Researcher: The target is D-ribose pyranase from Shewanella pealeana: MNKHALLNADMNYLAATLGHTDEVTICDAGLPIPAQVKRIDLALTHGVPSFIATVKVWLATSQIEGIVLAQEFADVSPECHQALLAEIEAEQQATGRTFSVEYISHEAFKQRTGHSRAVIRTGECTPYANVIFKTGVVF

The starting binder is: MERVIEAIAAGRREEADEVLLDELEVPDEEVRETFREYGGSEDRLRFTADWFLEFADDDLEILAVAALVAAFIGDEERFDRVAAELRRRLQ

Co-folded model of the target and the binder:
Amino acid sequence: MNKHALLNADMNYLAATLGHTDEVTICDAGLPIPAQVKRIDLALTHGVPSFIATVKVWLATSQIEGIVLAQEFADVSPECHQALLAEIEAEQQATGRTFSVEYISHEAFKQRTGHSRAVIRTGECTPYANVIFKTGVVF
Amino acid sequence: MERVIEAIAAGRREEADEVLLDELEVPDEEVRETFREYGGSEDRLRFTADWFLEFADDDLEILAVAALVAAFIGDEERFDRVAAELRRRLQ
């Protein structure tokens, strides 16, 4: 039996079924996840995996076209917010694409995660370290 | 994470876990309780290790996460792969 294929079933299904403009959320350990949204829980313990490490892996996994952030992110957690934007900039340079960056209230952010194809939960403890990725055109 | 990465590269799974707990300044029992409260499962952790390892490239933090997860669930094959890669990168 191919154990690798079985262990990647959720990610393989998600990646194979994402369409243009579908959304995927990567969130901190504390973000409420709506019951109807698929939850991919990666958290081992406090801080593991980090938000940024998980973002890097997602950017390597999927082609995005933009991100949505809570307005509170930059003010409350500026270092993590800056680290995220640096990863987005690096991806823009690597792909030659321009990605949209949208800020909404945290309450609107939580509501919007209800439309995500999946919410990927990290062990991150930094407040507001959450991002919604908008799926871009593959190819 | 430098001490954790060094322990992983040396192939010492129990030591890497102990070093992580020391660096996080969290008691071992609290880490295990947190994992259980997060609804953790071995299948989910194995998925995490595979996913991070597949896309880690040169990133030492991503490799370290894959190794820590593999160590936590006792996946010797995954841990040994990541430890070898970390060892190569640290030369």
């Amino acid at each position: 039996m191919n154990k690798h294929a079985l262990l990647n079933a959720d990610m393989n299904y998600l990646a194979a079924t994402l369409g243009h403009t579908d959304e995927v959320t990567i969130c901190d350990a504390g973000l409420p996840i709506p019951a109807q949204v698929k939850r991919i829980d990666l958290a081992l313990t406090h801080g593991v995996p980090s938000f940024i490490a998980t973002v890097k892996v997602w950017l390597a996994t999927s082609q995005i076209e933009g991100i949505v952030l809570a307005q509170e992110f930059a003010d409350v957690s500026p270092e993590c917010h800056q680290a995220l934007l640096a990863e987005i900039e690096a991806e823009q340079q690597a792909t030659g694409r321009t990605f949209s960056v949208e800020y909404i209230s945290h309450e609107a952010f939580k509501q919007r995660t209800g439309h995500s194809r999946a919410v990927i939960r990290t062990g991150e403890c930094t407040p507001y370290a959450n991002v919604i990725f908008k799926t871009g055109v593959v190819f | 994470m430098e001490r954790v990465i060094e322990a992983i590269a040396a192939g010492r799974r129990e030591e890497a876990d102990e070093v992580l707990l020391d660096e996080l300044e969290v008691p071992d029992e609290e880490v295990r309780e947190t994992f259980r409260e997060y609804g953790g499962s071995e299948d989910r952790l194995r998925f995490t290790a595979d996913w991070f390892l597949e896309f880690a490239d040169d990133d030492l933090e991503i490799l370290a996460v894959a190794a820590l997860v593999a160590a936590f669930i006792g996946d010797e094959e995954r841990f040994d792969r990541v430890a070898a890669e970390l060892r190569r990168r640290l030369q």

Modeller: Every structure and outcome here is a computed prediction, with nothing measured in a lab.

Researcher: By your best estimate, does Thr34Arg/Arg46Leu in the binder strengthen, weaken or preserve binding?

Modeller: It weakens predicted binding. Thr34, in binder helix 3, rests against target Thr45, while Arg46 in helix 4 has no steady partner. The variant cannot be placed reliably. A long, charged arginine may fit poorly beside Thr45, but neither substitution is tested alone.

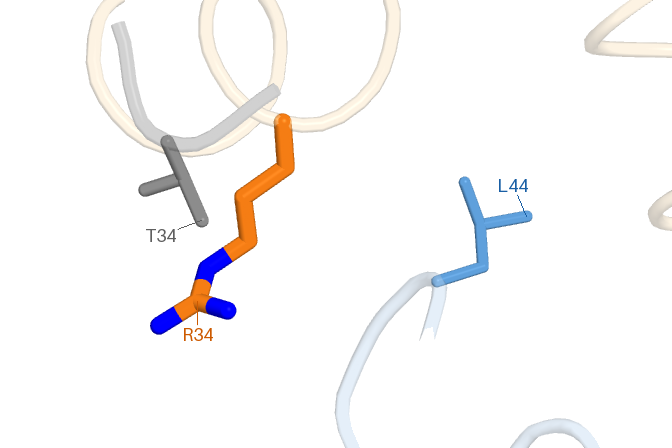
Thr34Arg near target Leu44, with the old binder laid onto the new pose, the old side chain gray, the new one orange and target residues blue. These views use one predicted model apiece and draw its polar contacts as dashes; the description keeps to bonds found in a majority of the models.

Researcher: Does Tyr38Ile give better affinity than the parent, meaning the best design so far?

Modeller: No, predicted affinity is about equal, so the parent stays. This loop tyrosine touches target Ala43, Thr45 and Arg121, whereas isoleucine touches Asp41 and Ala43. The binder shifts, reaching target His46 and Val48 while giving up other contacts, so gains may offset losses.

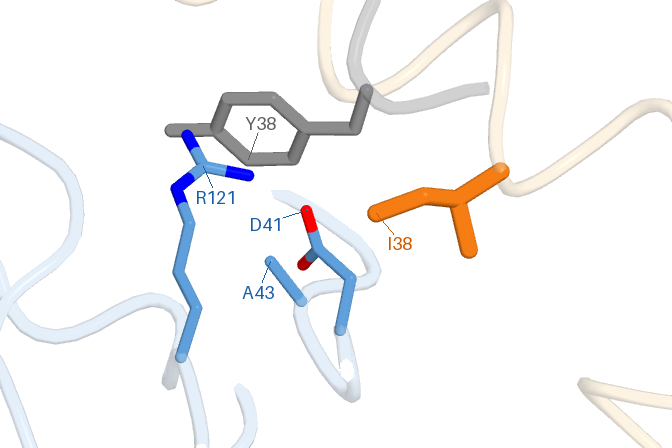
Tyr38Ile with target Asp41, Ala43 and Arg121, the old binder overlaid on the new pose.

Researcher: Which word fits binding with Phe55Val/Ile62Tyr: stronger or weaker?

Modeller: Far weaker, as modelled. Binder Phe55 in helix 4 and Ile62 in helix 5 together cover a target helix at Ala53, Lys56, Val57, Ala60 and Thr61. Shrinking one and enlarging the other plausibly spoils that fit, though no dependable pose emerges to show how.

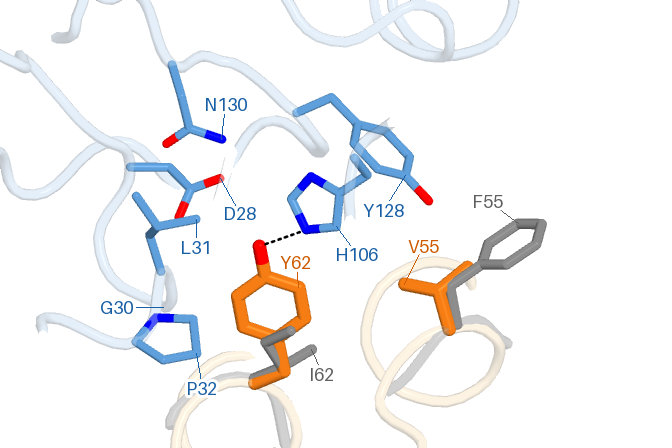
Phe55Val/Ile62Tyr with target residues including Leu31, His106 and Tyr128, the old binder overlaid on the new pose.

Researcher: Would you expect Arg46Leu/Phe47Asp/Phe52Tyr to strengthen, weaken or preserve binding?

Modeller: Weaken it, by this estimate. In the parent's helix 4, Phe47 meets target Leu7, Asn8, Met11 and Leu42, and Phe52 meets Pro49, Ala53, Thr54 and Val57. The variant's placement is uncertain, but bringing a charge and a hydroxyl to these largely nonpolar patches could be costly.

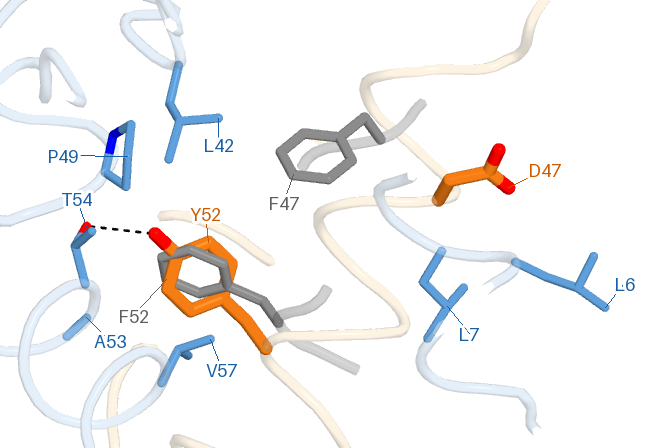
Phe47Asp and Phe52Tyr with target residues including Leu7, Leu42, Pro49 and Val57.

Researcher: Does Phe52Ile/Glu61Tyr/Val65Leu improve on the parent's affinity?

Modeller: No, computed affinity is far poorer. Besides losing the Phe52 ring, the binder changes two helix 5 residues: Glu61, which hydrogen-bonds to target Ser50 and touches Ala53, and Val65, which lies against target Pro49. With three substitutions and no trustworthy pose, the cause stays unresolved.

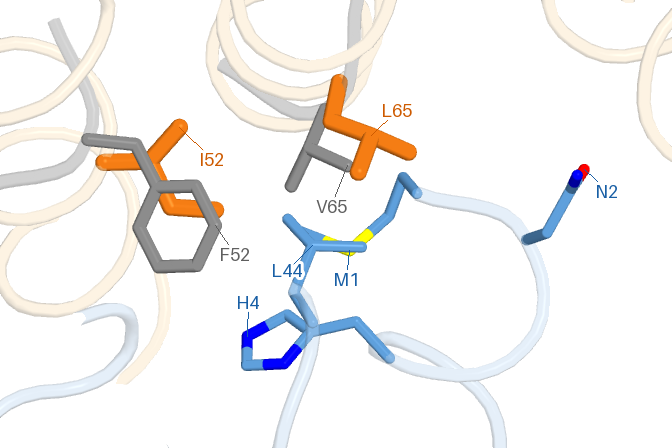
Phe52Ile and Val65Leu with target Met1, Asn2, His4 and Leu44, the old binder overlaid on the new pose.

Researcher: Is binding stronger or weaker with Phe47Thr alone?

Modeller: Weaker, in the prediction, and the binder has no clear placement. Threonine is probably too small and polar to replace a ring spanning target Leu7, Met11 and Leu42. That also fits the earlier variant with aspartate here.

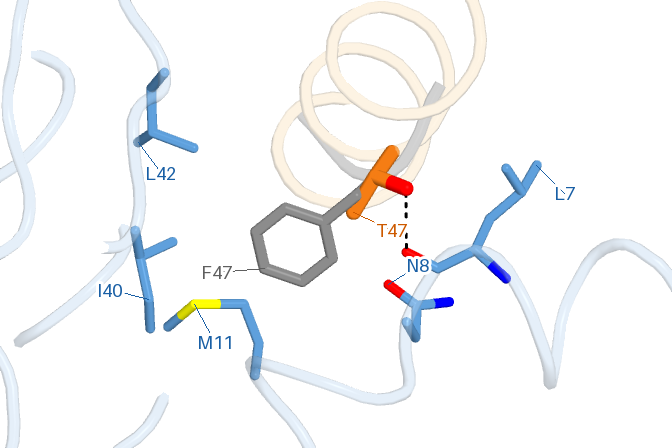
Phe47Thr with target Leu7, Asn8, Met11, Ile40 and Leu42.

Researcher: What is your estimate for Phe35Leu/Arg44Lys: binding strengthened, weakened or preserved?

Modeller: Weakened, by this estimate. Binder Phe35 in helix 3 leans on target Leu44, and binder Arg44 in helix 4 on target Asp41. Both substitutions keep the general chemistry, yet the pose becomes unreliable. The contacts don't explain why.

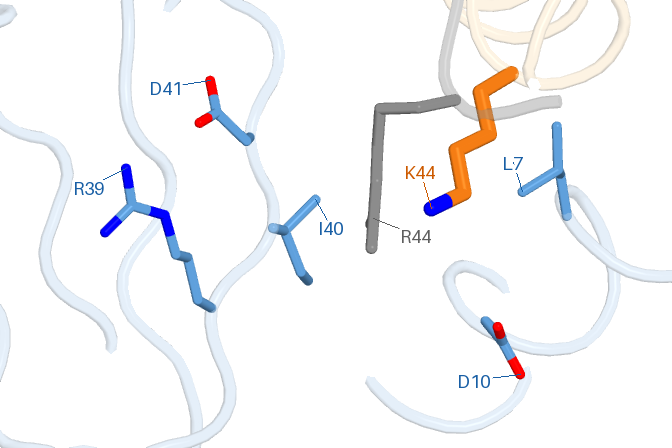
Arg44Lys with target Leu7, Asp10, Arg39, Ile40 and Asp41.

Researcher: Does Arg44Asp give better affinity than the parent has?

Modeller: Yes, slightly better predicted affinity, and this becomes the parent. Arginine touches target Asp41, while aspartate has no consistent contact. Elsewhere, binder Leu20 and Val26 reach target Val48 and His46, and binder Tyr38 trades target Ala43 and Thr45 for Arg39. The small gain may therefore be indirect.

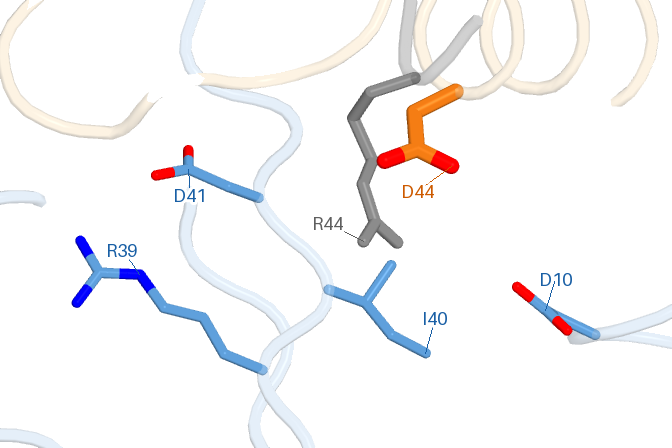
Arg44Asp with target Asp10, Arg39, Ile40 and Asp41.

Researcher: Stronger or weaker for Asp17Tyr/Phe35Gln/Phe72Arg?

Modeller: Stronger, as predicted, and all three carry forward. In binder helix 2, Tyr17 reaches target Leu44, where aspartate has no steady contact. Gln35 only grazes that leucine, giving up phenylalanine's packing against it and Ala43. Arg72 in helix 5 keeps its predecessor's contact with Leu44 and adds a hydrogen bond to its backbone. The additions may outweigh the lost packing, but no substitution can be credited alone.

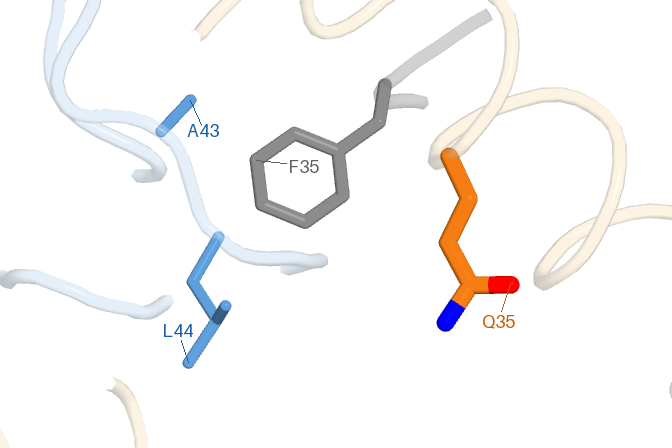
Phe35Gln with target Ala43 and Leu44.

Researcher: Do you expect Val31Asp/Tyr38Ile/Trp51Phe to strengthen, weaken or preserve binding?

Modeller: Weaken it, according to the prediction. In helix 4, Phe51 keeps tryptophan's contacts with target Met11, Leu42, Val57 and Trp58, but lacks the ring NH to bond with Thr61. Ile38 loses tyrosine's hydrogen bond to the target Thr45 backbone, Asp31 loses a faint touch on that residue, and the pose shifts. Tyr38Ile is roughly neutral in an earlier parent, which casts some suspicion on Trp51Phe without isolating it.

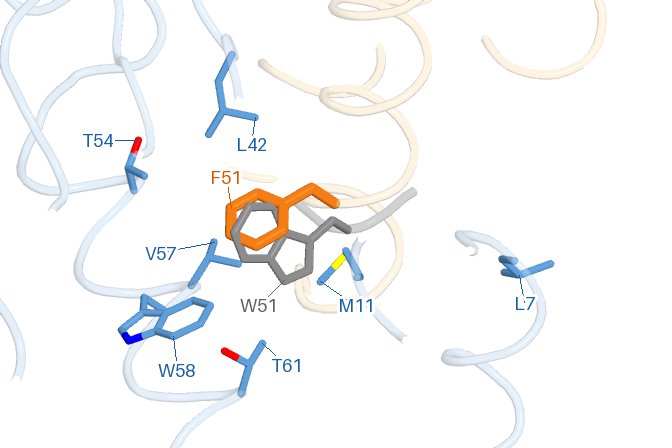
Trp51Phe with target residues including Met11, Leu42, Val57, Trp58 and Thr61.

Researcher: Is affinity better than the parent's with Thr48Leu/Val69Ala?

Modeller: Yes, modelled affinity is far better, making this the parent. Thr48 in binder helix 4 touches target Leu42, while the larger, nonpolar leucine spans Leu42 and Leu44. Position 69 in helix 5 just brushes Leu44 either way. The binder shifts, and its Tyr17 and Gln35 gain hydrogen bonds to the target backbone at Leu44 and His46. Alanine may make room for the leucine, though their effects aren't separated.

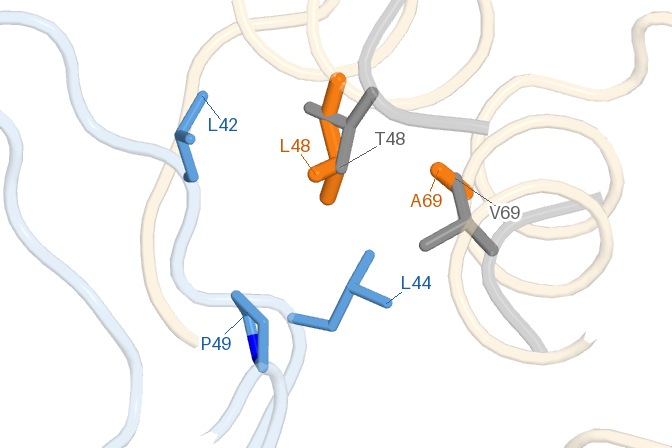
Thr48Leu/Val69Ala with target Leu42, Leu44 and Pro49.

Researcher: Pick the word for binding with Gln35Tyr/Arg46Val: stronger or weaker?

Modeller: Neither; it is predicted to be about equal, and the parent stays. Binder Gln35 hydrogen-bonds to target Thr45 and the His46 backbone. Tyrosine instead lies against His46 and bonds to Thr45 through its own backbone, perhaps an even trade. Binder Val46 merely skims target Asn8.

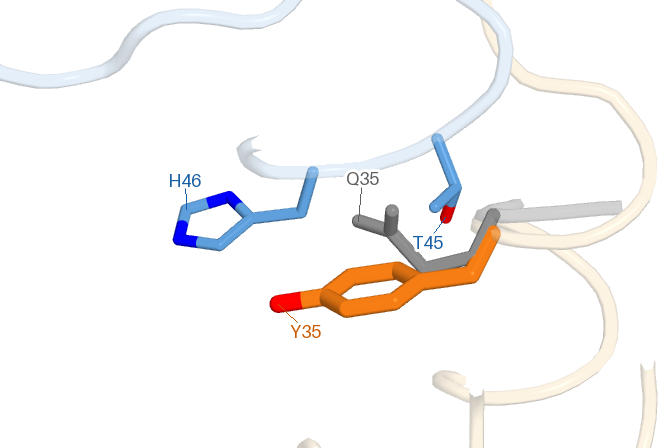
Gln35Tyr with target Thr45 and His46.

Researcher: By your estimate, does Leu45Val/Phe47Val/Phe55Ser strengthen, weaken or preserve binding?

Modeller: It weakens computed binding. All three helix 4 side chains shrink. Val45 still reaches target Leu44, but Val47 keeps only target Leu42, losing Asp10, Met11 and Ile40, and Ser55 keeps only target Val57, losing Ala60 and Thr61. Reduced nonpolar coverage is a likely cause, and binder Tyr17 and Gln35 also lose hydrogen bonds.

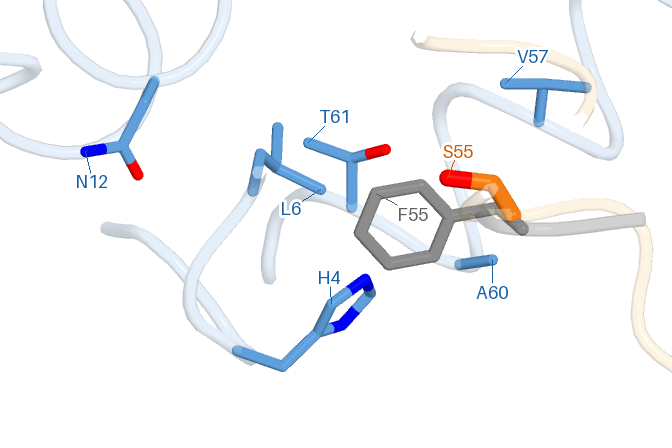
Phe55Ser with target residues including Val57, Ala60 and Thr61.

Researcher: Does Gly39Trp give better affinity than the parent?

Modeller: No, poorer predicted affinity. This loop glycine lightly touches target Asp41, Ala43 and Arg121. Tryptophan reaches target Leu44, but its binder neighbour Tyr38 comes away from Ala43, Leu44 and Thr45, suggesting that the bulk disrupts the loop's fit.

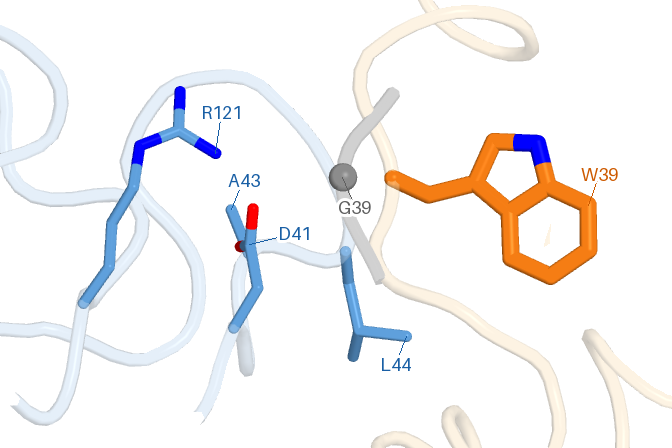
Gly39Trp with target Asp41, Ala43, Leu44 and Arg121.

Researcher: Which design is best overall?

Modeller: The one carrying Asp17Tyr/Phe35Gln/Arg44Asp/Thr48Leu/Val69Ala/Phe72Arg. It is predicted to bind far better than the start, with a confidently modelled interface. Its sequence is: MERVIEAIAAGRREEAYEVLLDELEVPDEEVRETQREYGGSEDDLRFLADWFLEFADDDLEILAVAALAAARIGDEERFDRVAAELRRRLQ

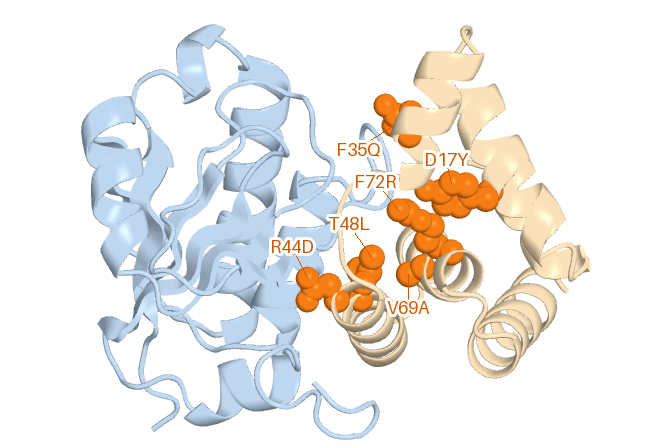
The whole final complex, with the target pale blue, the binder pale orange and side chains that differ from the start as orange spheres.

Researcher: What does this target want from a binder?

Modeller: The predictions favor large nonpolar side chains along binder helix 4. Phe47 covers target Met11, Ile40 and Leu42, and Leu48 bridges Leu42 and Leu44. Binder Trp51, Phe52 and Phe55, joined by Ile62, surround target Val57, with the tryptophan also bonding to Thr61.

Around that core, they favor polar partners for the target's loop backbone: binder Tyr17 and Arg72 for Leu44, Asp44 for Asp41, and Gln35 for His46, although a variant with Tyr35 fares similarly. Binder Asp59 forms a salt bridge with target Lys56, but its importance is untested.

They disfavor small or polar residues at binder position 47 and tryptophan at 39. Variants replacing the aromatics at 51, 52 or 55 also have weaker predicted binding, always alongside other substitutions, so keeping those rings is the cautious choice.